A minibinder against a Streptosporangiales transcriptional repressor

The binder covered a largely helical surface of a Streptosporangiales transcriptional repressor, where hydrophobic patches lay among polar and charged side chains. All structures and binding changes here were computational predictions, not observations.

Target, possibly one domain of the protein: MIGRVASLVTRRIVEGCGSGHLGLEFAARAGRDEHTRQVLTPMRRDQREGAARSIAEVAERTGVRPAVDLHQAALILHCLTNGLVNEHIANPEAVDAEAVERALTAVLTCLLPPPPSDDPPRS

Starting binder, 67 residues: MKKLTEKEIEELAKELAEYFDQQMYVFLMIRAVFMGVDPKDVDKKGEEYKKEAEKKLLKKFRKLAKN

Predicted starting complex, target first:
């Protein structure tokens, strides 16, 4: 399950358009400009709330127990995904699909460990 | 450029919505894979999130252009 998530997200990251630089430009502008910060702050809050609800639904329906607070997990995954997009854009040969997928797999495994002794997904 | 035209606001909202959609994609995949949802249904959900983000961005940038 984690491997499928990592592969799907990796493909989106490496095949995505060049929009990743806009996030960096807006973050830099938000550091200098109150109006830009006013646009970005509530949207990032809404994203984090939506992300936390998605993880909560998975935990409730599947019995997976997130290793950290849901808002922390959402923040970690937002930062990781954003960072991987930016690193891939800046240096696609060093931060390639394999590197992106390994990073996602490692973090997702830590945040969403498999249930210890429940039903199906035993290795 | 100090002032954004309506066309520039529309383009910026679209590009940022795609950027935010890319960030939300991991949470859509976590939910889809763990709940056994078809990848085609994931694309549909992602499109819905992107459209909502674009609408919110349009509203906010239009407010800024008025100031």
């Amino acid at each position: 399950m984690i491997g499928r998530v990592a592969s799907l997200v990796t493909r989106r990251i490496v095949e995505g358009c060049g929009s990743g630089h806009l996030g960096l430009e807006f973050a830099a502008r938000a550091g200098r400009d109150e109006h830009t910060r006013q646009v970005l702050t509530p949207m990032r809050r809404d994203q984090r709330e939506g992300a936390a609800r998605s993880i909560a639904e998975v935990a409730e329906r599947t019995g997976v127990r997130p290793a950290v607070d849901l808002h922390q997990a959402a923040l970690i995954l937002h930062c990781l995904t954003n960072g991987l997009v930016n690193e891939h854009i800046a240096n696609p040969e060093a931060v390639d699909a394999e590197a992106v997928e390994r990073a996602l797999t490692a973090v997702l495994t830590c945040l969403l460990p498999p249930p210890p002794s429940d039903d199906p997904p035993r290795s | 450029m100090k002032k954004l035209t309506e066309k520039e606001i529309e383009e910026l909202a679209k590009e940022l919505a795609e950027y935010f959609d890319q960030q939300m994609y991991v949470f859509l995949m976590i939910r889809a894979v763990f709940m056994g949802v078809d990848p085609k249904d994931v694309d549909k959900k992602g499109e819905e999130y992107k459209k909502e983000a674009e609408k919110k961005l349009l509203k906010k940038f239009r407010k800024l252009a008025k100031n």

The binder's first helix supplied most of the interface. Each design was made from, and compared with, the best so far, called the template. Mutated residues are the binder's, and the partners they touch are the target's.

1. F27M and V33A replaced a ring lodged among target A51, I55, A74, L77 and H78, and a valine against target M1, R4 and V5. The variant was predicted to engage the target less strongly than the template. No reliable pose emerged, so lost hydrophobic bulk was only a possible explanation.

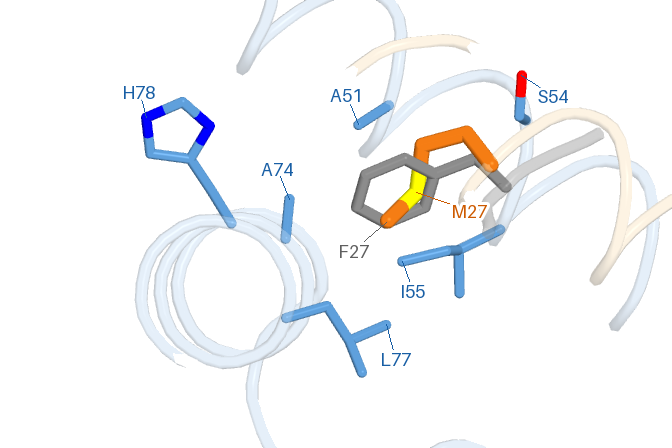
F27M near target A51, I55, L77 and H78, with the old side chain gray, the new one orange and target residues blue. These views use one predicted model apiece and draw its polar contacts as dashes; the discussion ignores those that don't recur across predictions.

2. E15R, L16Y, Y25K and F27L changed residues that touched, respectively, target L22, F26, the V9/R12 pair and the pocket around I55. Following these mutations, predicted binding was weaker. Again the binder could not be placed confidently, though a lysine near target R12 might have been repelled.

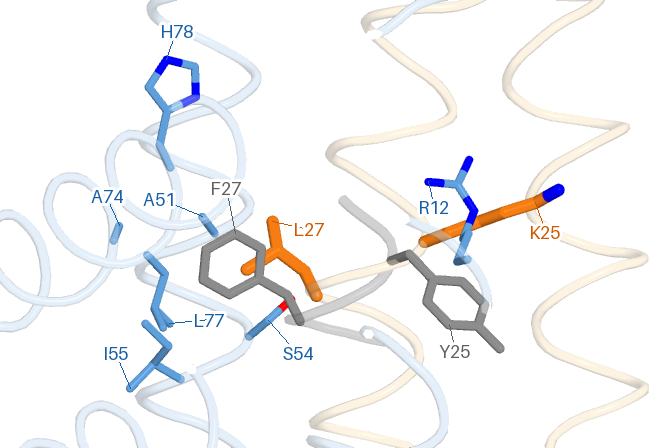
F27L and Y25K with target R12, I55, L77 and H78.

3. Y19W enlarged a ring resting on target G23, while L57A shortened a side chain on M43. This variant was the stronger predicted binder and became the template. W19 reached target L22, G23, F26, L40 and R44 and hydrogen-bonded to N82, while A57 kept M43. The indole probably filled space the tyrosine had left open, although the mutations were not separated.

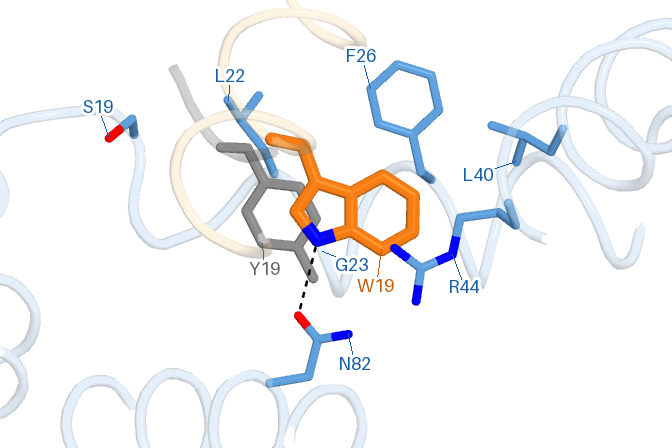
Y19W among target L22, G23, F26, L40, R44 and N82.

4. W19V removed that indole, alongside F20H (on target M43, R44 and Q47), D21S (salt-bridged to R12) and F61M (on T36 and V39). The variant engaged the target less strongly in the prediction. V19 kept only L22 and G23, H20 lost R44, S21 merely grazed R12, and M61 lost T36. Any of these losses could have contributed.

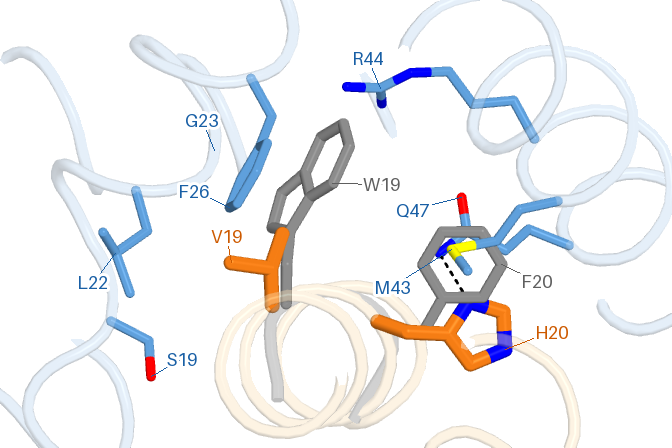
W19V and F20H with target L22, F26, M43, R44 and Q47.

5. E15P replaced a glutamate lying on target L22 and F26, and F27W enlarged the ring in the I55 pocket. Modelled binding became far weaker. P15 kept both partners, while W27 gained A73 but lost H78, as did binder Q23. Proline may have strained the helix, or tryptophan may have been too bulky.

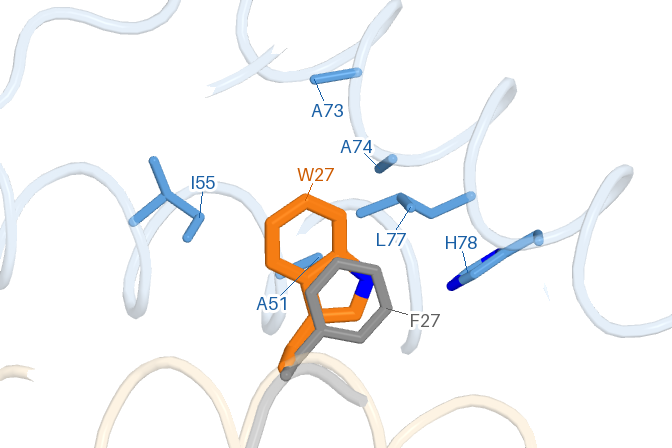
F27W beside target A73, A74, L77 and H78.

6. V26A trimmed a residue on target V9 and T81, and F34L replaced a ring among target M1, I2, V5, V58, V64 and L112. This was predicted to be much the weaker binder. A26 retained only V9, L34 only target M1 and V58, and binder Q23 and F27 both lost H78. Shrinking both residues together may have loosened the helix's seating.

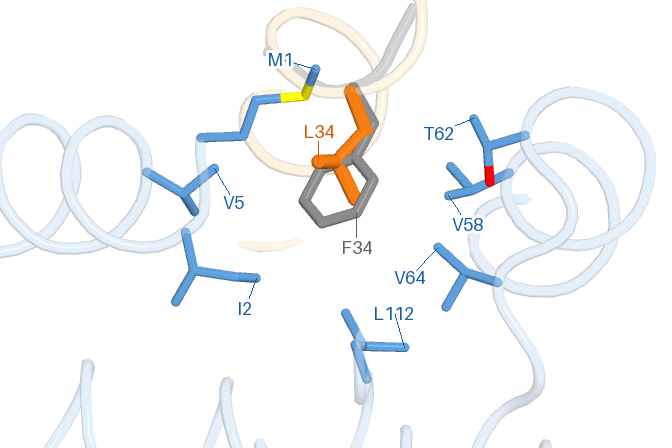
F34L with target M1, I2, V5, V58, V64 and L112.

7. E15D shortened the acid on target L22 and F26, near E25. Q23E changed a residue hydrogen-bonded to the H78 backbone, and M35L one on V58 and R61. The variant was computed to engage more strongly and became the template. E23 formed a salt bridge with target R44 and a hydrogen bond with N82, D15 no longer sat close to the like-charged E25, and L35 added E57. Better charge matching was a plausible reason.

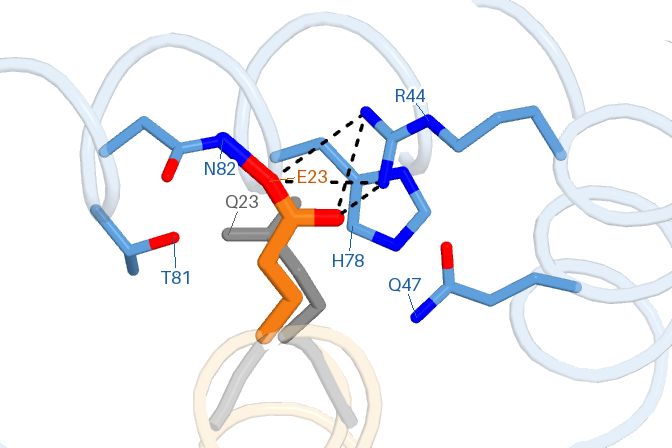
Q23E with target R44, H78 and N82.

8. L16G removed a side chain on target F26, L40 and M43, F34L again replaced the ring by V5 and V58, and A53E changed a residue that skimmed M43. Predicted binding fell sharply. Without a trustworthy pose the cause stayed open, but glycine both gives up packing and tends to destabilize helices.

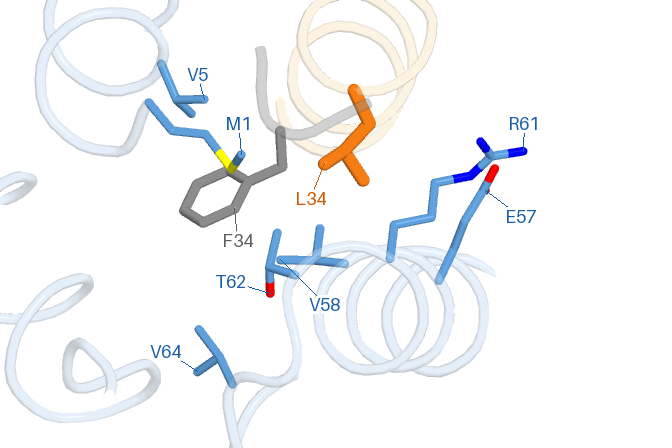
F34L near target M1, V5, V58 and V64.

9. F20S removed the ring on target M43, R44 and Q47, and Q22N shortened a residue that brushed R12, S19 and G20. The variant was the weaker binder in the model. S20 hydrogen-bonded to Q47 and N22 to R12 and S19, but binder W19 lost its bond to N82. The new polar contacts apparently did not repay the lost packing.

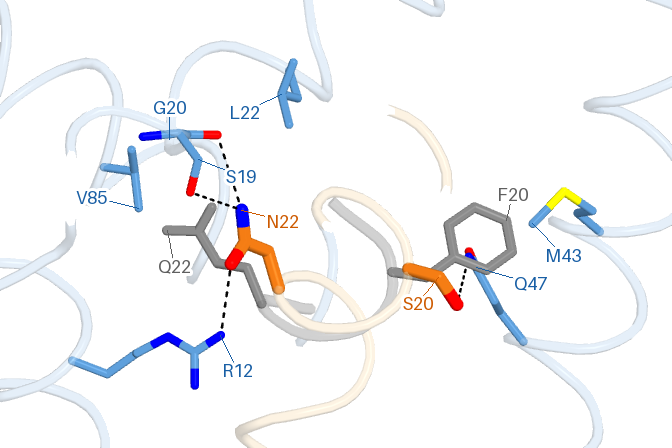
F20S and Q22N with target R12, S19, M43 and Q47.

10. F34M replaced the ring touching target M1, I2, V5, V58 and V64, while L64V changed a second-helix residue on H35. This variant was predicted to engage more strongly and became the template. Binder V64 added target V39, yet M34 kept only V58. The contacts did not readily explain the gain, but the ring was evidently dispensable here.

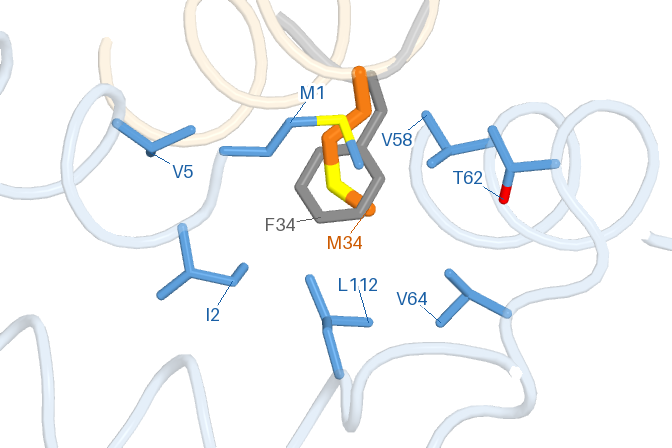
F34M with target M1, I2, V5 and V58.

11. L16Y and M29Y put aromatic rings in place of residues packed on target F26, L40 and M43, and on L8 and V9. Computed binding was much weaker afterward. Y16 added a hydrogen bond to Q47 and Y29 reached R12, but binder F20 lost M43, R44 and its backbone hydrogen bond with Q47. Y16 may have crowded its neighbor out.

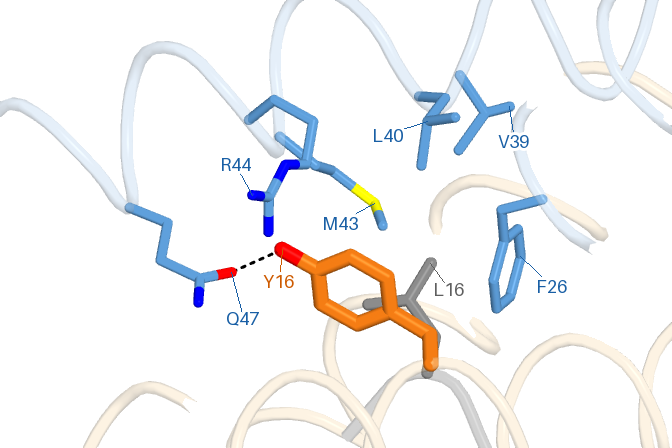
L16Y among target F26, L40, M43 and Q47.

12. M1F and V64T changed residues on target H35, the latter also touching V39. With them came D15A, on L22 and F26, and I30T, on V58, L108 and L112. The result was a weaker predicted binder. F1 and A15 kept their partners, but T64 lost V39 and T30 made only glancing contacts. Polar threonine probably suited these hydrophobic sites poorly.

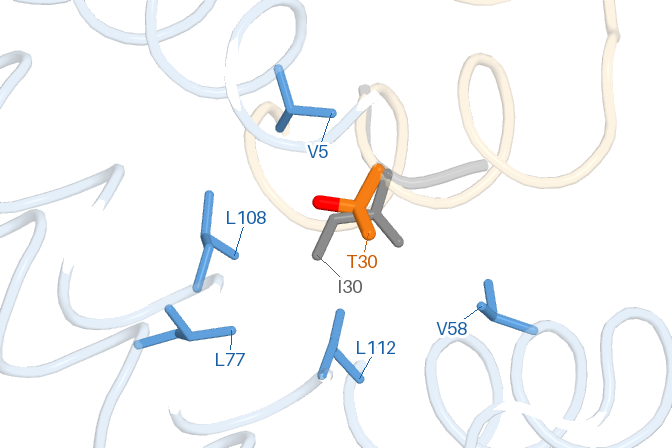
I30T near target V5, V58, L108 and L112.

13. L4F changed a loop residue with no lasting target contact, and E23P removed the acid paired with R44 and N82. The variant was expected to engage far less strongly than the template. F4 only skimmed the target, and P23 retained just H78. Losing the salt bridge and putting proline in mid-helix were the likely costs.

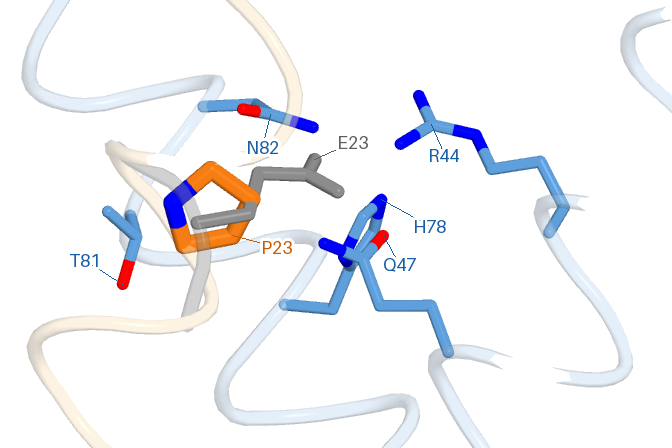
E23P with target R44, H78 and N82.

14. L4P changed the same loop residue, F20L replaced the ring on target M43, R44 and Q47, and A57E put an acid where alanine met M43. Following these mutations, modelled binding was far weaker. No dependable pose was found, though both a lost ring and an added charge could have disturbed packing around M43.

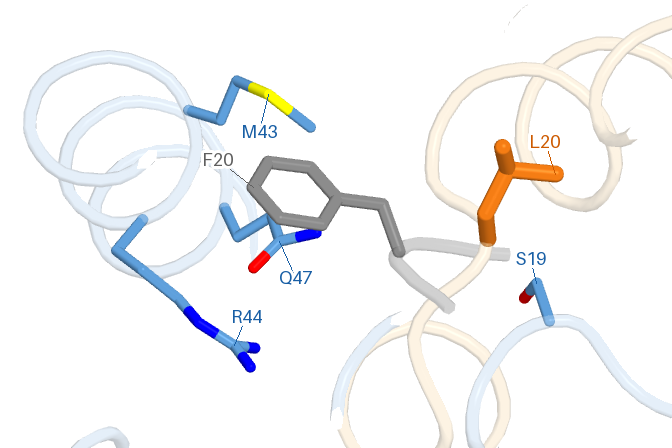
F20L beside target M43, R44 and Q47.

15. Q22L replaced a glutamine lightly touching target R12, S19 and G20, and M24Q a methionine on Q47 and A51. The variant was predicted to be neither appreciably stronger nor weaker, and the template stayed. Binder L22 packed against R12, while Q24 only brushed Q47. The changes may have cancelled, or both mattered little.

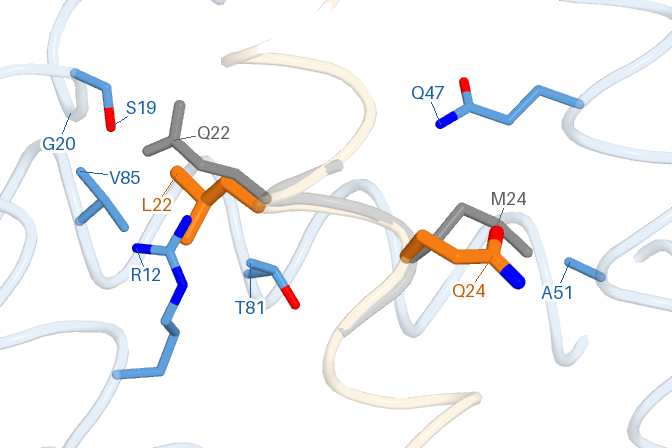
Q22L and M24Q with target R12, S19, Q47 and A51.

16. M1S changed a residue on target H35, and I30L one on V58, L108 and L112. Y49F altered a ring grazing Q47, and K60R a lysine on V39, P42 and M43. The variant engaged more strongly in the prediction and became the template. L30 lay on V5 and L112, R60 kept the lysine's partners, and S1 and F49 had no persistent contacts. Binder F27 gained target S54, hinting at a better-seated helix, but no mutation could be singled out.

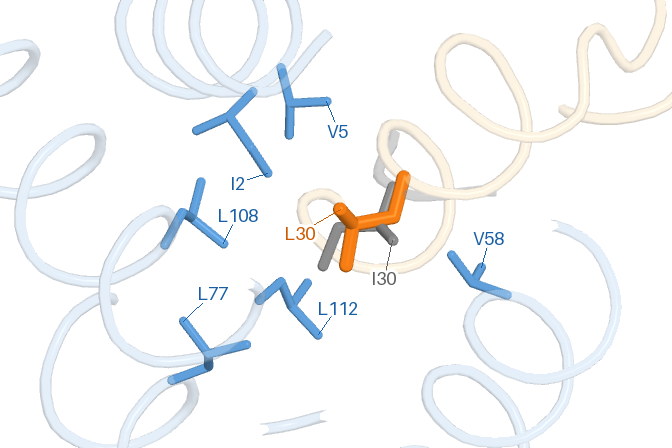
I30L with target V5, V58, L108 and L112.

Design 16 was the best overall, with a confidently modelled interface and far stronger predicted binding than the start. It accumulated the mutations of designs 3, 7, 10 and 16.

Final binder: SKKLTEKEIEELAKDLAEWFDQEMYVFLMLRAVMLGVDPKDVDKKGEEFKKEAEKKALKRFRKVAKN

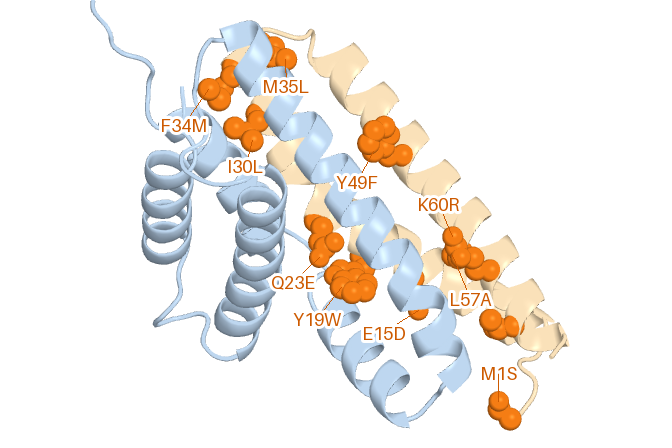
The final complex, with the target pale blue, the binder pale orange and side chains that differ from the start as orange spheres.

The predictions favored a helix with aromatic anchors, though every design changed several residues, so individual preferences remained inferences. The anchors were binder W19 by target F26 and N82, F20 on M43 and R44, and F27 in the I55 pocket. Every design that replaced one of these fared worse. Acids at binder 21 and 23 matched target R12 and R44, and binder R31 paired with E57.

Around this core, the models favored medium-sized hydrophobic side chains: leucine at binder 16, 30 and 35, and methionine at 29 and 34. On the second helix, alanine at 57 and valine at 64 suited target M43 and V39. They argued against proline or glycine in the contact helix, tyrosine at 16, and polar residues on hydrophobic patches, and extra hydrogen bonds did not rescue designs that lost aromatic packing.